Substitutions in a nanobody against a salivary secreted peptide

The target is a salivary secreted peptide from Aculeata, possibly a single domain of it.

Target sequence: MRFRFSAFLLLCAVSLATQEVWECQEDVDDELIWEYVVRRPYRIGGYQEVEADYGPTNARITCIRINSLSDEDNGAAWVTAGGIGYNFVKLKFRSKYSQGLHYRVFVYGRPTPRGLWLF

Starting nanobody, numbered sequentially along the chain: QVQLQESGGGLVQAGGSLRLSCAASGQNFIIQRMGWFRQAPGKEREFVALILAASGSTYYADSVQGRFTISRDNAETTVYLQMNSLKPEDTAVYYCAARALIRGRPGEPKSYWGQGTQVTVSS

In silico complex, binder last:
Amino acid sequence: MRFRFSAFLLLCAVSLATQEVWECQEDVDDELIWEYVVRRPYRIGGYQEVEADYGPTNARITCIRINSLSDEDNGAAWVTAGGIGYNFVKLKFRSKYSQGLHYRVFVYGRPTPRGLWLF
Amino acid sequence: QVQLQESGGGLVQAGGSLRLSCAASGQNFIIQRMGWFRQAPGKEREFVALILAASGSTYYADSVQGRFTISRDNAETTVYLQMNSLKPEDTAVYYCAARALIRGRPGEPKSYWGQGTQVTVSS
Repeated sequence: MRFRFSAFLLLCAVSLATQEVWECQEDVDDELIWEYVVRRPYRIGGYQEVEADYGPTNARITCIRINSLSDEDNGAAWVTAGGIGYNFVKLKFRSKYSQGLHYRVFVYGRPTPRGLWLF
Repeated sequence: QVQLQESGGGLVQAGGSLRLSCAASGQNFIIQRMGWFRQAPGKEREFVALILAASGSTYYADSVQGRFTISRDNAETTVYLQMNSLKPEDTAVYYCAARALIRGRPGEPKSYWGQGTQVTVSS
């Protein structure tokens, strides 16, 4: 299992952004187990928050990828519970002020023995 | 929606061979895994073989291990079941099954089943 976390320091002449990168485990039996789109149009005068929950499921989560689909309608996204190594994940998204949200989430997992036979 | 179409069933003498095919079709889907199940008259549907789409790993029921081979076309969403050394006990309707996601839709993978193809092994 490999987890990478990249951070950039913001200086007066140089912008730094903290970036979390969720890696897929290099396991030959990993499968895409959930795909989800978070979309909210902009709304003047505040922040928008969205929660997305997945599981429990018959798989161990090995990778979570969260792709921003819009420069304006992005903000922050983070895991609030579960995630890598668990059979569930809870995610929260928070918009920029007066902006919307537009993300695509991919979750990969290794099926448990019980989950392997589900059809 | 994902549709599965089996072909290749028929009547064969004991000791013979048969190759089943299953083609998956539809739009914007990602296959997680595909497999074969069978159901003989008066019996419950039973697992035969499966293949994981990403890794190509294969799994077999004990009753067919060493006689049957599941494989796939890397360029297509088609799986095959090569059945060798067939026995009368292999007589059944064979069903193709897939678990798949539809791109851009919330949710978990869903199960899709073919209509089945009859395999009859005469003694």

All structures, and all verdicts on whether a substitution helps or harms binding, are computed rather than measured.

The first variant substitutes Y to L at position 59, R to E at 99 and G to A at 107, and ranks far worse. Originally, Y59 in CDR2 hydrogen bonds to target D29 and lies against target L116, while R99 in CDR3 contacts target L118 and F119. Losing the hydroxyl or reversing the charge could hurt, but the variant has no reliable pose to check.

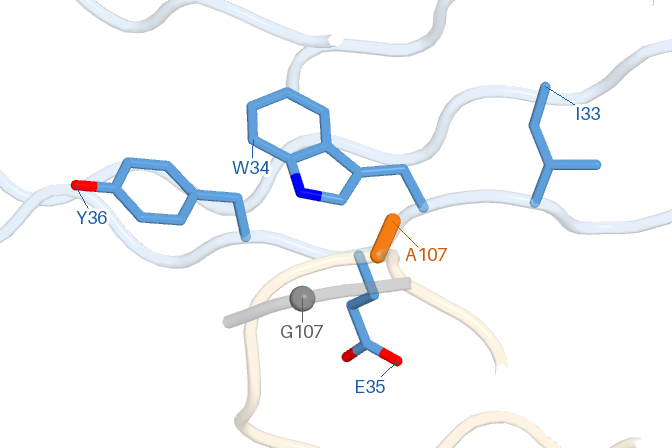
G to A at position 107 laid onto the earlier pose near target I33, W34, E35 and Y36, with the old side chain gray, the new one orange and target residues blue. These views use one predicted model apiece and draw its polar contacts as dashes; the text goes by what most predictions agree on, which may be fewer bonds.

Substituting G to K at position 35 and G to P at 107 gives a large predicted loss. These glycines only graze the target, G35 in CDR1 at F119 and G107 at I33 and W34. Lysine may crowd the site and proline may distort CDR3, though the variant's placement is uncertain.

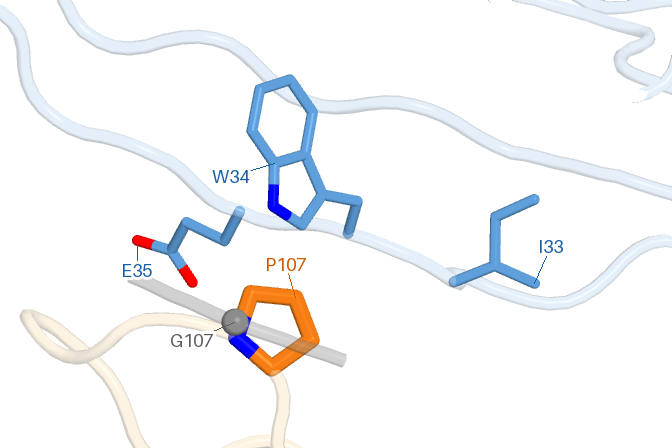
G to P at position 107 laid onto the earlier pose near target I33, W34 and E35.

R to G at position 99 with S to A at 111 is predicted to be deleterious. Both original CDR3 residues touch target F119, so trimming them plausibly leaves its ring less enclosed. No dependable pose confirms this.

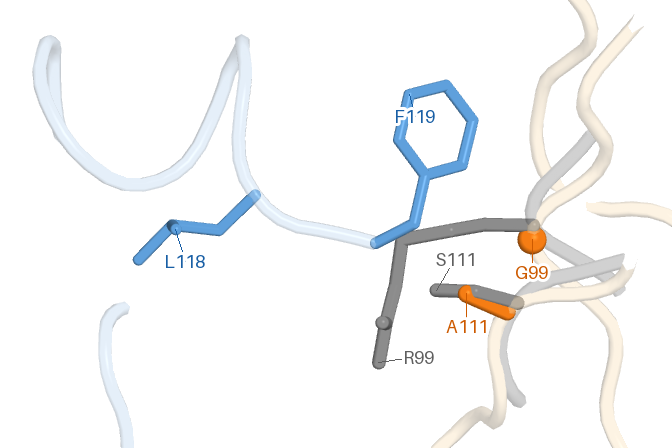
R to G at position 99 and S to A at 111, with target L118 and F119.

A variant with R to Y at position 33, G to L at 35 and G to R at 104 ranks worse. R33 in CDR1 forms a salt bridge with target E31 and hydrogen bonds to the backbone of target G115 and L116, a combination tyrosine cannot supply. With the pose unresolved, the replaced glycines remain suspects too.

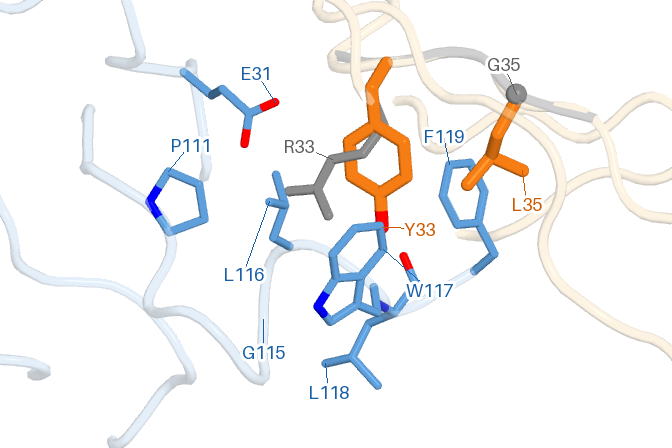
R to Y at position 33 and G to L at 35 laid onto the earlier pose, with target residues including E31, G115, L116 and F119.

G to S at position 35, Y to A at 59 and A to Q at 97 bring a large predicted loss, without a trustworthy pose. Two side chains grow beside target F119, where room may be scarce, and the tyrosine's contacts with target D29 and L116 are presumably lost.

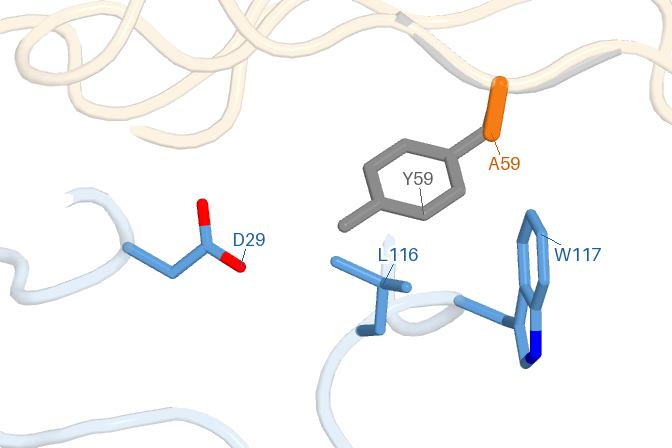
Y to A at position 59 laid onto the earlier pose near target D29, L116 and W117.

Substituting L to R at position 52, R to T at 105 and G to S at 107 ranks better, and this becomes the working design. In CDR2, L52 merely rested against target D29, whereas R52 pairs with its negative charge and also reaches target L116. In CDR3, T105 meets target Y36 and V37, and the backbone of S107 hydrogen bonds to target W34. Together these appear to outweigh the lost hydrogen bonds from S55 to target V28 and Y59 to target D29.

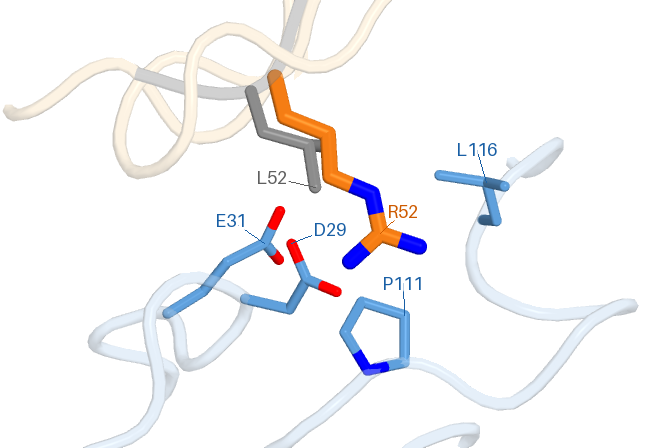
L to R at position 52, with target D29, E31, P111 and L116.

L to V at position 101 with E to I at 108 is predicted to be neutral and is not kept. The shorter valine gives up most of leucine's contact with target L32, I33 and W34, while I108 settles against W34, which E108 only brushed. The two CDR3 changes may offset each other.

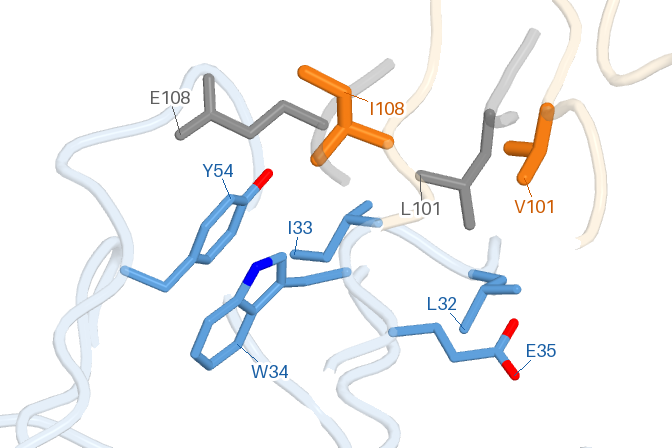
L to V at position 101 and E to I at 108, with target L32, I33, W34, E35 and Y54.

The variant with L to V at position 50 and A to P at 97 ranks far worse. L50 in CDR2 spans target L116, W117 and F119, and A97 also touches F119. Valine may fall short and proline may disturb the base of CDR3, but no credible pose emerges.

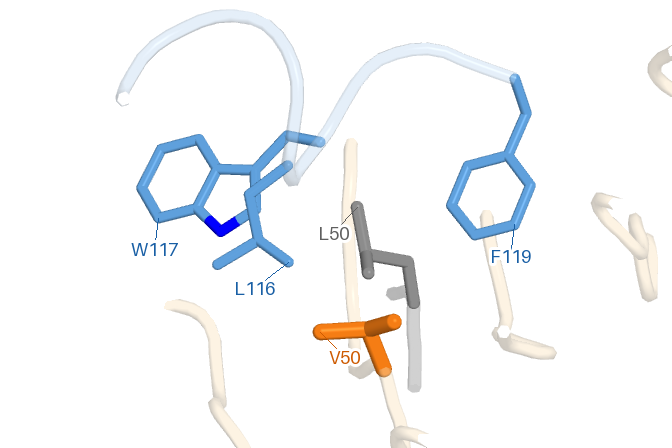
L to V at position 50, with target L116, W117 and F119.

S to G at position 57, Y to R at 59 and G to I at 104 are predicted to be strongly deleterious. S57 and G104 make only marginal contacts, while Y59 now lies against target L116 and W117. Losing that aromatic surface is a plausible cause, although the variant cannot be placed reliably.

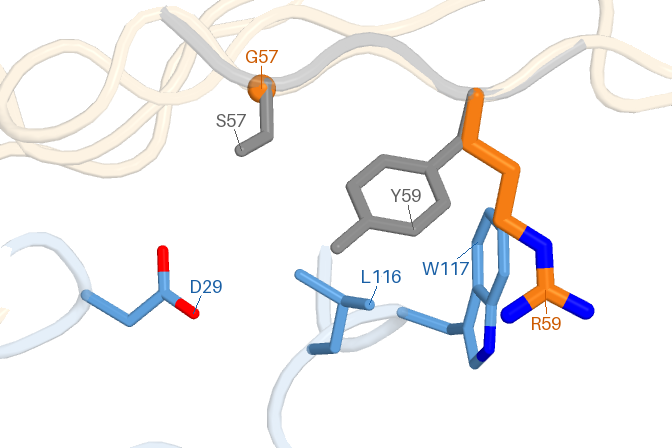
Y to R at position 59 and S to G at 57 laid onto the earlier pose near target D29, L116 and W117.

Substituting S to G at position 55, L to M at 101 and S to F at 107 gives a predicted loss and an uncertain pose. Glycine lacks the hydroxyl that S55 in CDR2 offers target D29. Methionine and the bulky phenylalanine may also fit poorly along target L32 to W34.

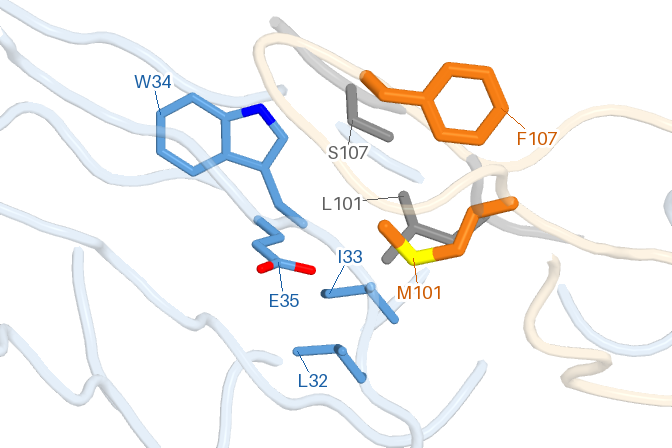
L to M at position 101 and S to F at 107, with target L32, I33, W34 and E35.

G to N at position 104, on its own, is predicted to be beneficial and joins the working design. Glycine only skimmed target E35 and Y36, but N104 forms a backbone-to-backbone hydrogen bond with E35. The backbone of T105 also bonds to target W34, and E108 to target T57. Since the new bond at 104 uses the main chain, asparagine probably helps by shaping the loop.

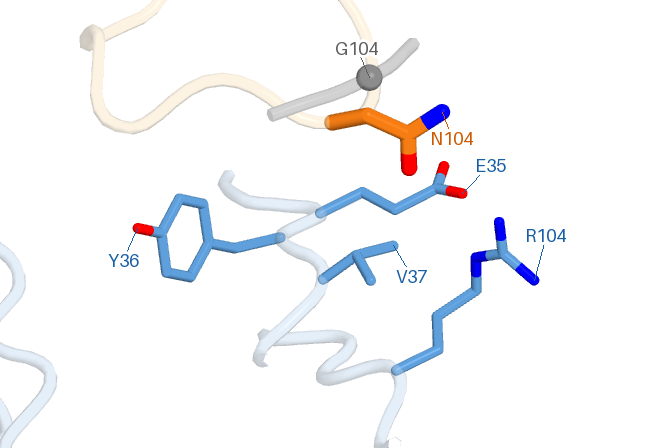
G to N at position 104, with target E35, Y36, V37 and R104.

Q to L at position 32, A to S at 54 and N back to G at 104 together rank worse. Leucine in CDR1 still touches target E31 but loses glutamine's hydrogen bond to the backbone of target L32. The backbone bonds of binder positions 104 and 105 disappear too. New bonds from S54 to target V28 and S107 to target E35 apparently do not compensate.

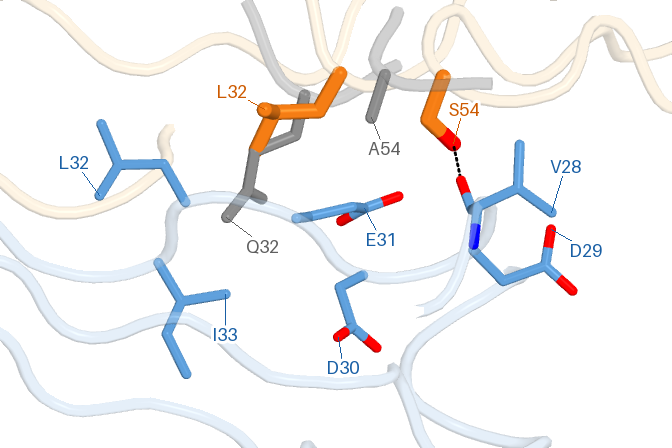
Q to L at position 32 and A to S at 54, with target V28 through I33.

S to A at position 107 with S to R at 111 is predicted to be deleterious. Alanine loses serine's faint contact with target W34, while arginine still touches target F119. R99 lets go of target L118, Y59 of target W117 and S55 of its backbone bond to target V28, suggesting a wider shift in fit.

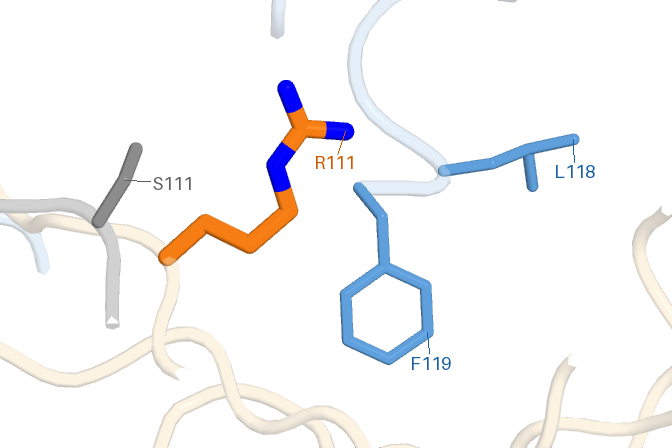
S to R at position 111, with target L118 and F119.

A to M at position 98 and P to N at 109 yield a predicted gain and are carried forward. Position 98 has little contact with target F119 either way. Unlike proline, asparagine can donate hydrogen bonds, and N109 bonds to the backbone of target I33. S107 gains bonds to the backbone of target E35 as N104 loses its own. A better fit of CDR3 along this strand is a likely explanation.

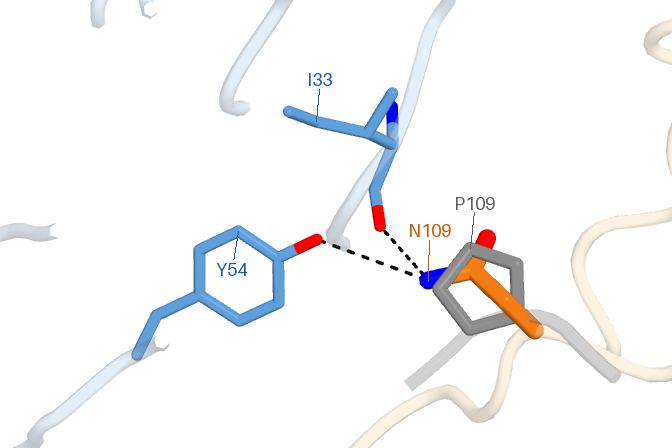
P to N at position 109, with target I33 and Y54.

Substituting I to V at position 30, Q to N at 32 and A to G at 54 ranks better and gives the new working design. Local contacts explain little: positions 30 and 54 stay peripheral, and N32 keeps the bond to the backbone of target L32. Elsewhere, R33 gains a bond to the backbone of target L118, Y59 regains target W117, and the backbone of S55 switches from target V28 to D29. R52 loses a salt bridge with target E31. The smaller residues may let the loops reseat.

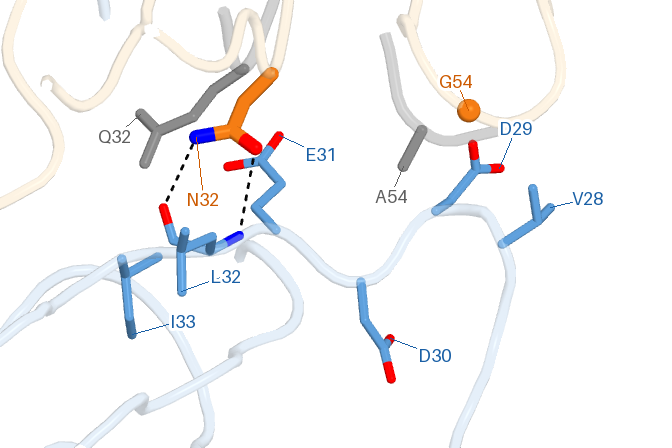
Q to N at position 32 and A to G at 54, with target V28 through I33.

G to L at position 35 with L to N at 50 produces a large predicted loss, with no convincing pose. Leucine adds bulk beside target F119, and asparagine puts a polar group where L50 covered target L116, W117 and F119. Either could disrupt this hydrophobic cluster.

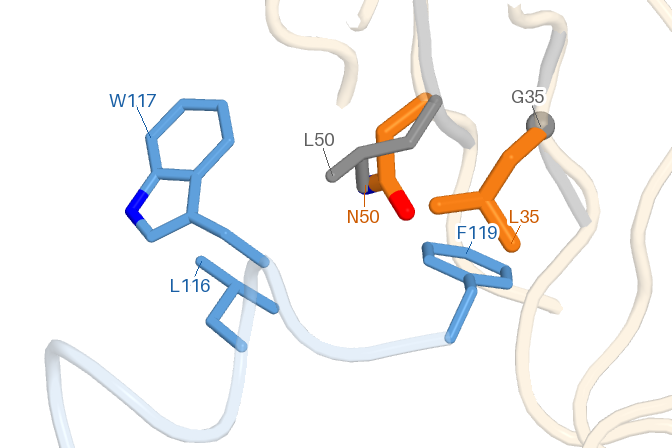
L to N at position 50 and G to L at 35 laid onto the earlier pose near target L116, W117 and F119.

The best design overall carries V30, N32, R52, G54, M98, N104, T105, S107 and N109. It ranks far better than the start, and its interface is predicted with confidence.

Final sequence: QVQLQESGGGLVQAGGSLRLSCAASGQNFVINRMGWFRQAPGKEREFVALIRAGSGSTYYADSVQGRFTISRDNAETTVYLQMNSLKPEDTAVYYCAMRALIRNTPSENKSYWGQGTQVTVSS

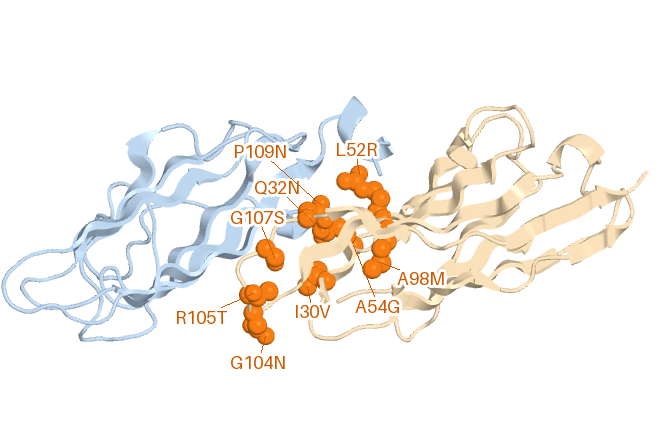
The whole final complex, with the target pale blue, the binder pale orange and the side chains that differ from the start as orange spheres.

The predictions favor a binder that encloses the target's hydrophobic C-terminal residues L116, W117 and F119. Aromatic framework residues F37, F47 and W113 line this site with L50 and Y59, helped by A97, R99 and S111, while G35 seems to leave room. The target's acidic residues suit arginines: binder R33 pairs with E31 and bonds to the C-terminal backbone, R52 pairs with D29, and R103 with E35. Small polar side chains at binder positions 32 and 55 supply further hydrogen bonds.

Along the target strand from L32 to Y36, the predictions favor a hydrophobic residue such as L101 and a CDR3 able to make backbone hydrogen bonds, here through N104, S107 and N109. They argue against enlarging binder positions 35 or 97, shortening L50 or making it polar, and replacing R33, Y59 or R99. Each of those substitutions comes in combination with others, so the warnings are provisional, and only asparagine at 104 has a predicted benefit shown in isolation.